Antibody recognition of Gp45

The target is Gp45, represented by a short sequence that may be one domain of the protein. Its binding site combines helical surfaces, adjoining loop residues and a group of basic side chains.

Target sequence: MSLIKDAVTEAGGATVVATAFGISRISIYEWIDKGRVPEKRVLPLARLTNWKFTPHQLAPALYPNPRDGLPA

Starting antibody Fv: VH: QVQLQESGPGLVKPSQTLSLTCSFSGFSVDDVGVGSGWIRQPSGKGLEWLAYINDDDDTTYNPSLKSRLTISKDTSKNQVSLKITSVTAADTAVYFCARADIFEGTYWGQGTLVTVSS VL: DIQMTQSTSSLSASVGDRVTITCRASQRISKYLAWYQQKPGKAVKLLIYYASNLASGVPSRFSGSGSGTDYTLTISSLQQEDFATYFCQQYYSFPLTFGQGTKLEIK

Co-folded model of the target and the binder:
């Protein structure tokens, strides 16, 4: 079970995330399979989960500190 | 202040291509999490979504019209365009452009009337 | 495709009335629904998103509710400027679709 699959589920499922980003569901499944979210989608996906999944959890190389990208 | 302004031909003859342009100010068409789209409304009728283009240039079309539609984005001019090929009287409508942000909602232009008449 | 149905095409009401407009989706849309206000010659205005969230700058007399397939827009005390056409729109999945509209007229 990938962390990214859990985050997509929390955000409302692959259909909801794909519609929110204006992309195909196939792209969402590729993120899950590769264990990577594209850089520009990390913050928006975290926000769709109401920050239950943080930018640090989703992309630790891009957001190295646990509170990076979270709202103040 | 976000502003959207549609520009279109007003009158188009049947079988021709309808071209529309939307000029944006107060934001960039490439801003992260921002998409652009087109909606139309025939006189006295409902709203019909036509096309959407996201911040990565991914496109999505209304499947009932998708073979006739092309949406494109010109970042240098901060513009989004729509082409509709092989128009008929059924394509007569007010055409709106829109800017959608997945968290902050949608801004619409005032609309531009396009009439298809022989 | 998800069909959006507004069963009432027009309503007559007076200033001060409480008005409710309904919208039904052909399948569950999990609150991914917006309400819009349209007046002749003006840009369409977003009122409500995510079924119940009030858009910025919209008066508090507007509210939205619903879940699953059934959604409502309520105007708690109708004002003169509220006479307009109201549309629901789902954004659960592509293609994006709108209700047929409900025209609110002066009684």
């Amino acid at each position: 079970m990938s962390l990214i699959k859990d985050a997509v589920t929390e955000a409302g499922g692959a259909t909801v995330v794909a519609t929110a980003f204006g992309i195909s569901r196939i792209s969402i499944y590729e993120w899950i399979d590769k264990g990577r979210v594209p850089e520009k989608r990390v913050l928006p996906l975290a926000r769709l989960t109401n920050w239950k999944f943080t930018p640090h959890q989703l992309a630790p190389a891009l957001y190295p500190n646990p509170r990076d990208g979270l709202p103040a | 202040q976000v502003q959207l302004q549609e520009s279109g031909p007003g009158l188009v003859k049947p079988s021709q291509t309808l071209s529309l342009t939307c000029s944006f100010s107060g934001f960039s068409v490439d801003d992260v999490g921002v998409g652009s789209g087109w909606i139309r409304q025939p006189s006295g009728k409902g709203l019909e979504w036509l096309a959407y283009i996201n911040d990565d240039d991914d496109t999505t079309y209304n499947p009932s019209l998708k073979s006739r539609l092309t949406i494109s984005k010109d970042t240098s001019k901060n513009q989004v365009s729509l082409k509709i090929t092989s128009v008929t009287a059924a394509d007569t409508a007010v055409y709106f452009c829109a800017r959608a942000d997945i968290f902050e909602g949608t801004y619409w232009g005032q609309g531009t009337l396009v009439t298809v008449s022989s | 495709d998800i069909q959006m149905t507004q069963s009432t095409s027009s309503l007559s009401a007076s200033v001060g009335d409480r008005v409710t407009i309904t919208c039904r989706a052909s399948q569950r849309i999990s609150k991914y629904l917006a309400w819009y206000q349209q007046k002749p010659g003006k840009a369409v205005k977003l009122l409500i998103y995510y079924a119940s969230n009030l858009a910025s700058g919209v008066p508090s007399r507007f509210s939205g509710s619903g879940s699953g397939t059934d959604y409502t827009l309520t105007i708690s005390s109708l004002q003169q400027e509220d006479f307009a056409t109201y549309f629901c729109q789902q954004y659960y999945s592509f293609p994006l679709t709108f209700g047929q509209g409900t025209k609110l007229e002066i009684k």

Numbering is sequential along each chain. H: and L: mark the antibody's heavy and light chains, and unprefixed residues belong to Gp45. All structures, and the direction of every change in binding, come from computation and have not been checked by measurement.

In the starting model, the light chain covers T15, V16 and T19. CDR-H2 meets the stretch from F21 to I23 and the charged pair K40 and R41, while CDR-H3 lies against A20, F21, P44, R47 and L48.

The first step is H:V32->T + H:G33->D + L:Y92->F. The valine rests on K40, the glycine grazes R41, and the tyrosine covers T15 and V16 while its backbone hydrogen-bonds to T19. The combination is predicted to be very harmful. No reliable binding geometry emerges, so contacts cannot identify the cause.

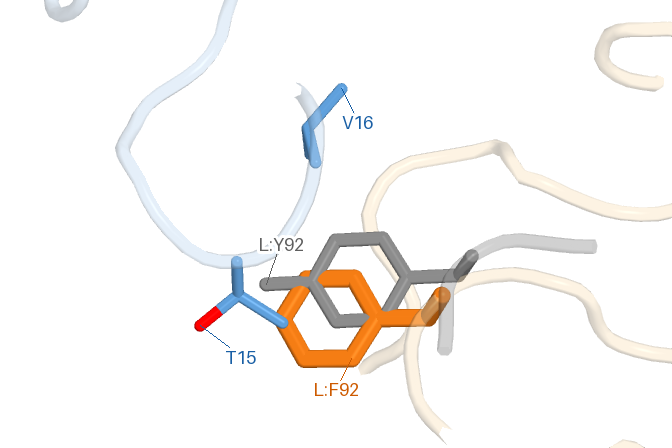
L:Y92->F beside T15 and V16, with the old side chain gray, the new one orange and target residues blue. Throughout, dashed lines are the polar contacts of just the one model drawn; some don't hold up in repeat predictions, and the text doesn't count them.

Next comes H:D58->I + H:I102->P + H:F103->Y. The aspartate touches I23, the isoleucine A20 and F21, and the phenylalanine P44, R47 and L48. Predicted affinity is far lower. The antibody cannot be placed with confidence, and no single substitution can be blamed.

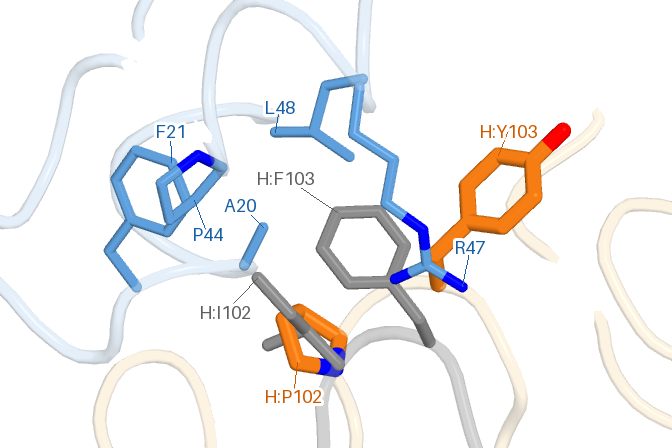
H:I102->P + H:F103->Y with A20, F21, P44, R47 and L48.

In H:N54->V + L:Y91->L + L:F94->I, the original asparagine hydrogen-bonds to the backbone of F21 and G22, the tyrosine skims T19, and the phenylalanine lies on T19 and G22. The calculation strongly disfavors this step and leaves the complex uncertain. Valine cannot make the amide's hydrogen bonds, which may contribute.

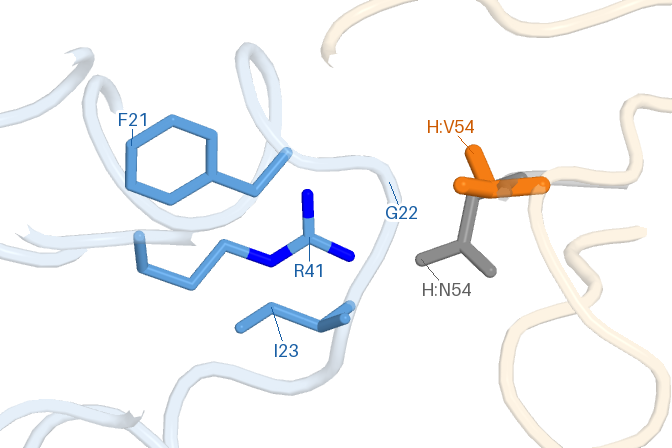
H:N54->V overlaid near F21, G22, I23 and R41.

H:D55->E + H:D56->Y + H:F103->W alters both aspartates that form salt bridges with K40 and R41, plus the ring against P44, R47 and L48. It is predicted to be severely damaging, with no dependable structure. A lost negative charge and a bulkier ring are both plausible causes.

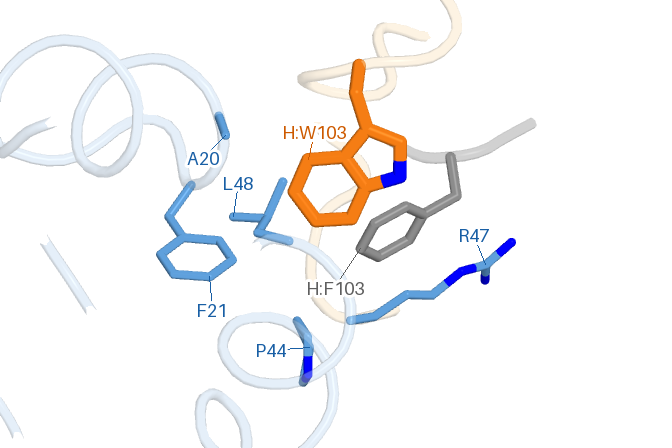
H:F103->W overlaid near F21, P44, R47 and L48.

H:N54->I + H:D56->S replaces the amide bonded to the F21 and G22 backbone and one acid paired with K40 and R41. Predicted affinity is much lower, and the binding mode is unresolved. Isoleucine has no polar side chain and serine no charge, so two polar anchors are probably weakened together.

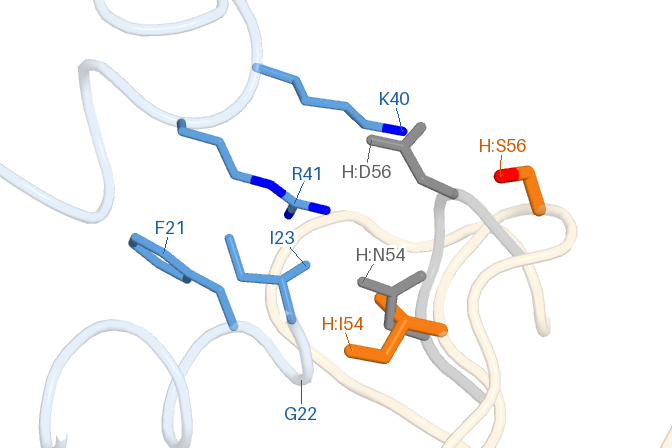
H:N54->I + H:D56->S overlaid near F21, G22, K40 and R41.

The next step, H:D55->I + H:F103->E, changes the other acid facing K40 and R41 and the ring on P44, R47 and L48. It is predicted to be tolerated, but the antibody sits differently. H:I55 now touches I23, and H:E103 has no lasting partner. The result therefore says little about what the original arrangement can spare, and the starting design is kept.

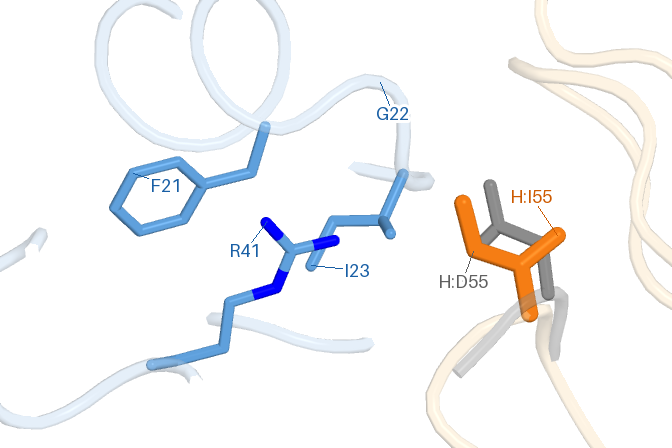
H:D55->I overlaid near F21, G22, I23 and R41.

L:Y32->F + L:S93->G changes a tyrosine resting on V16 and a serine in faint contact with T15 and T19. The pair is predicted to be very harmful and yields no trustworthy geometry. The missing tyrosine hydroxyl or a more flexible CDR-L3 could be responsible.

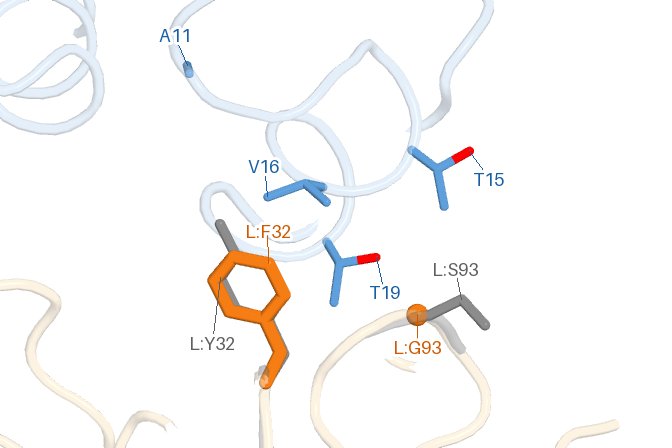
L:Y32->F + L:S93->G overlaid near A11, T15, V16 and T19.

H:D55->W + H:D58->L puts hydrophobic side chains in place of the acid paired with K40 and R41 and the acid beside I23. The calculation strongly disfavors it and finds no convincing placement. Losing a carboxylate opposite two basic residues is a likely contributor.

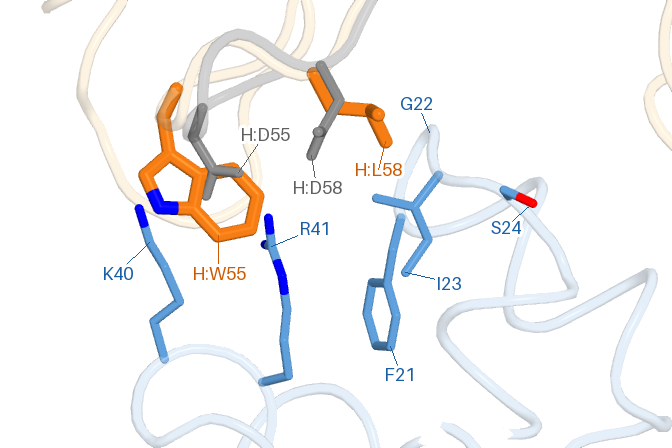
H:D55->W + H:D58->L overlaid near G22, I23, K40 and R41.

H:G33->A + L:Y32->R acts on the glycine that grazes R41 and the tyrosine on V16. Predicted affinity is far higher, and this becomes the best design so far. H:A33 lightly brushes R41 and P44, while L:R32 keeps the V16 contact and adds a hydrogen bond to the A11 backbone. Arginine seems well suited, since its long stem can lie against valine while its tip donates a hydrogen bond. Alanine may also steady its loop, so the credit cannot be divided.

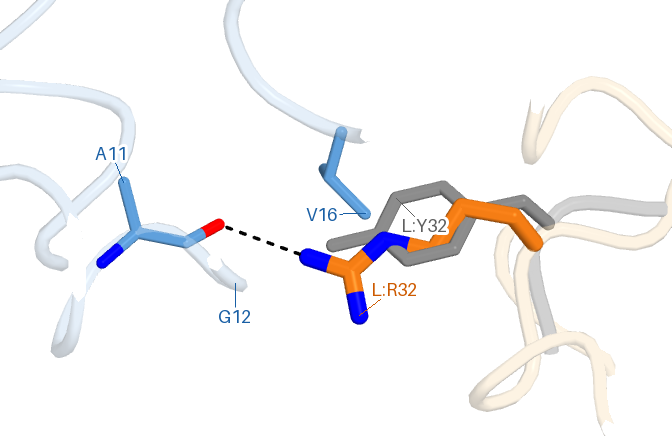
L:Y32->R with A11, G12 and V16.

On that background comes H:I102->V + L:R32->I + L:Y91->H. The isoleucine touches A20 and F21, the arginine A11 and V16, and the tyrosine only the edge of T19. The step is predicted to be severely damaging. L:I32 retains V16 but loses the A11 bond, H:V102 meets A20 and L48 but leaves F21, and L:H91 stays peripheral. H:Y52 also parts from G22, and H:F103 from P44. The lost bond and looser packing probably both matter.

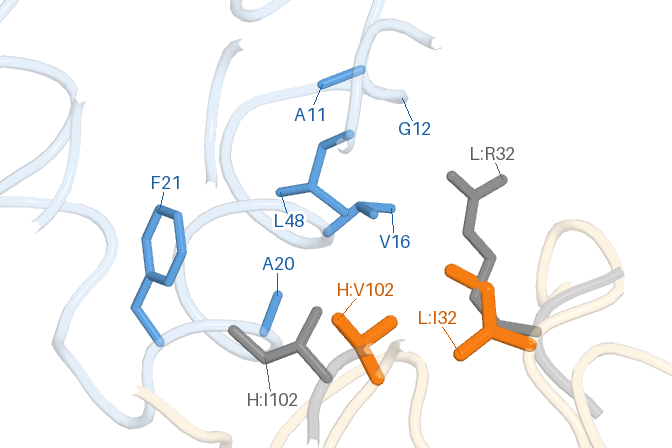
H:I102->V + L:R32->I with A11, V16, A20, F21 and L48.

H:D58->N + H:T60->N changes the aspartate against I23 and a threonine that hardly reaches G22. It is predicted to be helpful, and both substitutions are carried forward. H:N58 stays on I23, and H:N60 hydrogen-bonds to the G22 backbone. Elsewhere, H:V32 meets F21 and H:V34 settles against A20 with a bond between their backbones, although H:Y52 leaves G22. Glycine's backbone is easily approached, so the new amide bond is a reasonable explanation, alongside the shift in CDR-H1.

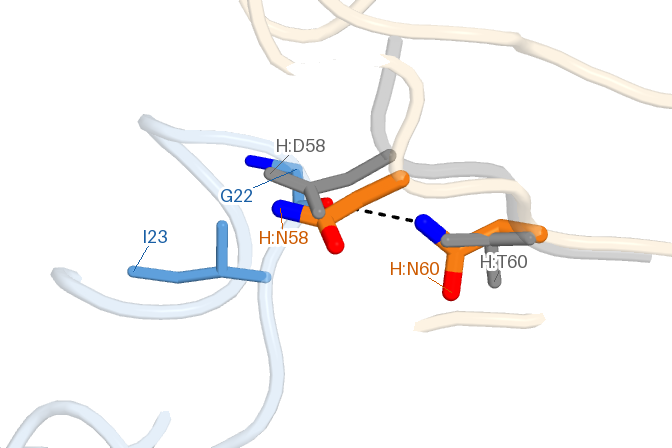
H:D58->N + H:T60->N with G22 and I23.

H:N58->L + L:Y91->R replaces the new asparagine on I23 and the tyrosine skimming T19. It is predicted to be harmless but brings no gain and is not kept. Leucine still touches I23, and arginine remains at the fringe of T19, suggesting that neither contact is very specific.

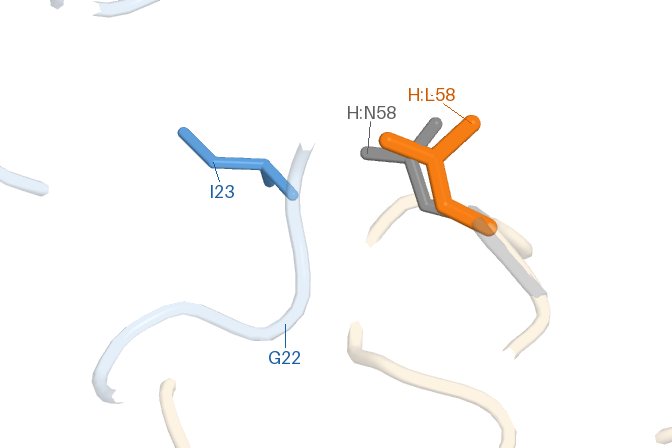
H:N58->L with G22 and I23.

In H:G35->Q + H:I102->P + L:N53->T, only the isoleucine has steady contacts beforehand, with A20, F21 and L48. The step is predicted to be advantageous, and all three substitutions enter the best design so far. H:Q35 hydrogen-bonds to the backbone of T19 and A20 and lies against G22. H:P102 retains only A20, and L:T53 has no steady partner. H:A33 takes over the F21 contact from H:V32, H:D56 leans on K40, and H:V34 releases A20. Glutamine's reach to the end of the helix may explain the gain, though it is not isolated. Proline also appeared in the disfavored second step, so that result did not rule it out in other company.

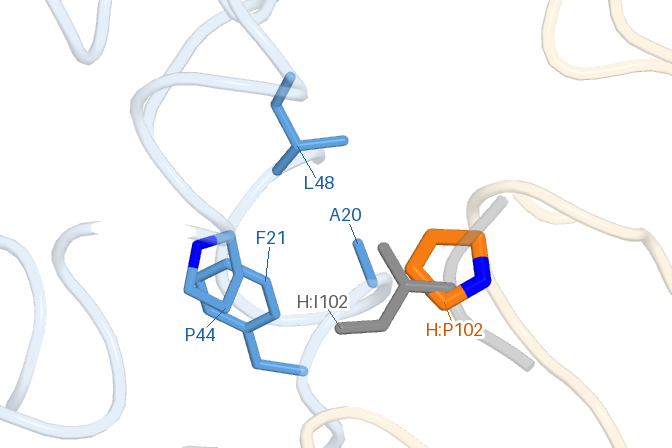
H:I102->P with A20, F21, P44 and L48.

H:D55->F + L:R32->K changes an acid bridging K40 and R41 and the arginine that spans V16 and A11. Predicted affinity is lower. H:F55 lies against both basic residues without pairing with their charges, and L:K32 keeps V16 but misses A11. H:D56 loses its hold on K40 and H:A33 leaves F21, while H:N58 moves onto I23. Packing apparently cannot replace the lost polar interactions, and positive charge alone does not reproduce arginine's bond.

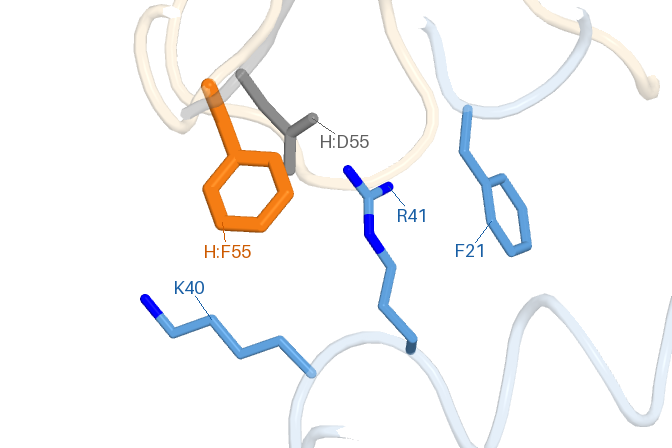
H:D55->F with F21, K40 and R41.

Next is H:D55->Y + H:N60->H + L:Y92->K. The aspartate pairs with K40 and R41, the asparagine bonds to G22, and the tyrosine covers T15 and V16 with its backbone bonded to T19. The step is predicted to be very harmful, and no credible complex results. Disturbing three separate anchors at once may be too much.

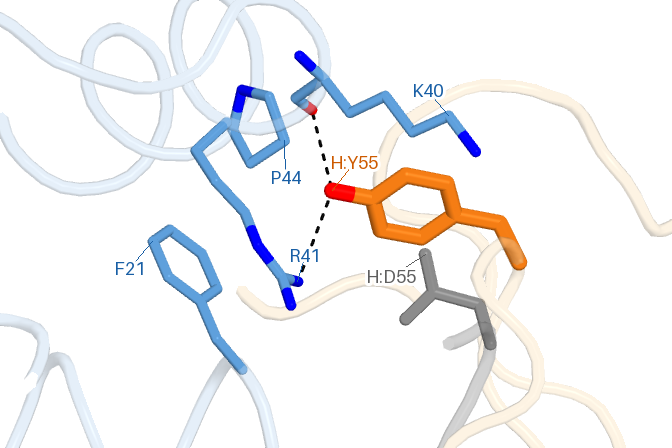
H:D55->Y with F21, K40, R41 and P44.

H:N58->E + L:Y92->F + L:F94->Y alters an asparagine now only brushing G22 and I23, the same tyrosine by T15, V16 and T19, and the ring on T19 and G22. Predicted affinity is about the same, and the best design so far stands. H:E58 touches I23, L:F92 preserves the tyrosine's contacts, and L:Y94 keeps only T19. The hydroxyl of L:Y92 looks dispensable, as its bond to T19 comes from the backbone.

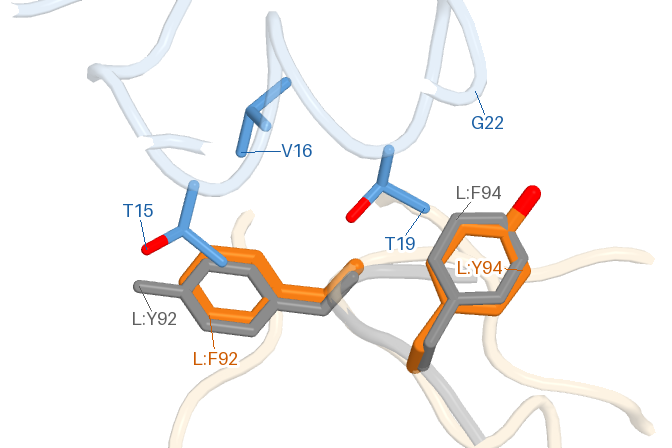
L:Y92->F + L:F94->Y with T15, V16, T19 and G22.

H:F103->Q + L:F94->M replaces two rings, one on P44, R47 and L48, the other on T19 and G22. It is disfavored by the calculation. H:Q103 keeps L48 and hydrogen-bonds to N50, while L:M94 keeps T19. H:A33 gains P44, and H:D101 and H:E104 form salt bridges with R47. These additions seem not to repay the loss of broad aromatic packing.

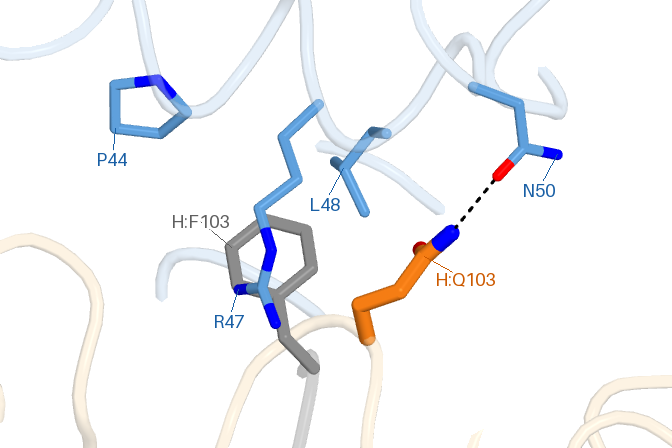
H:F103->Q with P44, R47, L48 and N50.

L:Y92->F + L:S93->K changes the tyrosine engaging T15, V16 and T19 and the serine grazing T15 and T19. It is predicted to be tolerated, without benefit, and is not adopted. The contacts persist, probably because the ring is preserved and the lysine stays at the margin.

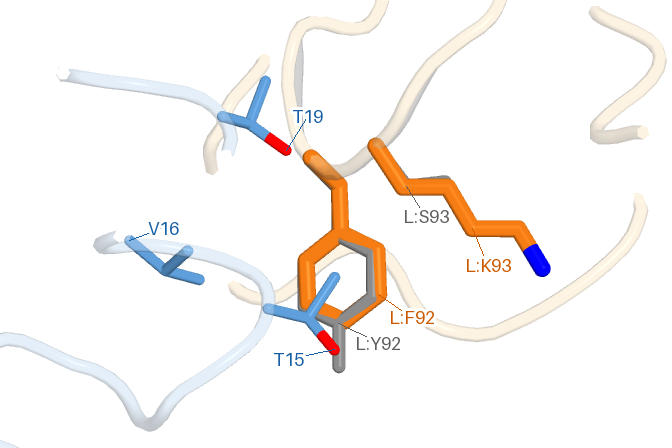
L:Y92->F + L:S93->K with T15, V16 and T19.

The best design overall carries H:G33->A + H:G35->Q + H:D58->N + H:T60->N + H:I102->P + L:Y32->R + L:N53->T. Its interface is confidently modelled, and its predicted affinity is far higher than that of the starting antibody.

Final sequence: VH: QVQLQESGPGLVKPSQTLSLTCSFSGFSVDDVAVQSGWIRQPSGKGLEWLAYINDDDNTNYNPSLKSRLTISKDTSKNQVSLKITSVTAADTAVYFCARADPFEGTYWGQGTLVTVSS VL: DIQMTQSTSSLSASVGDRVTITCRASQRISKRLAWYQQKPGKAVKLLIYYASTLASGVPSRFSGSGSGTDYTLTISSLQQEDFATYFCQQYYSFPLTFGQGTKLEIK

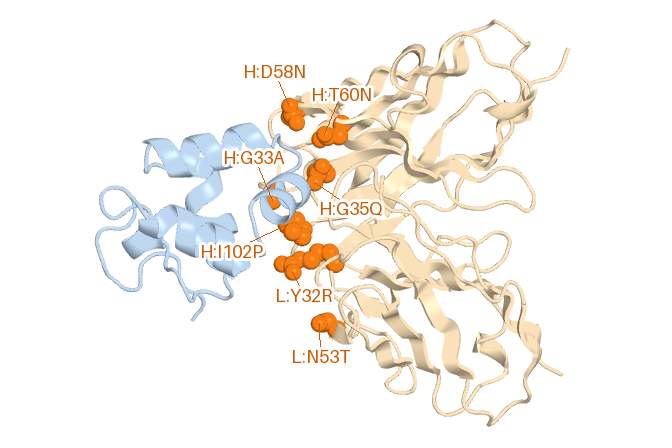
The final complex, with Gp45 pale blue, the antibody pale orange and side chains that differ from the start as orange spheres.

Against Gp45, the predictions favor side chains that hydrogen-bond to the target's backbone: arginine at L:32 for A11, glutamine at H:35 for T19 and A20, asparagine at H:54 for F21 and G22, and asparagine at H:60 for G22. Every adopted step adds such a bond, though always alongside other substitutions. They also favor aspartates at H:55 and H:56 opposite K40 and R41, phenylalanine at H:103 against P44, R47 and L48, and aromatic rings at L:92 and L:94 along T15, V16 and T19, where tyrosine or phenylalanine can serve. Compact nonpolar residues at H:32, H:33 and H:102 complete the packing.

H:58, L:91 and L:93 accept some variation. The calculation generally disfavors combinations that trade backbone-binding side chains for hydrophobic ones, put aromatics in place of the paired aspartates, or remove the rings at H:103 and L:94, even when new contacts appear elsewhere.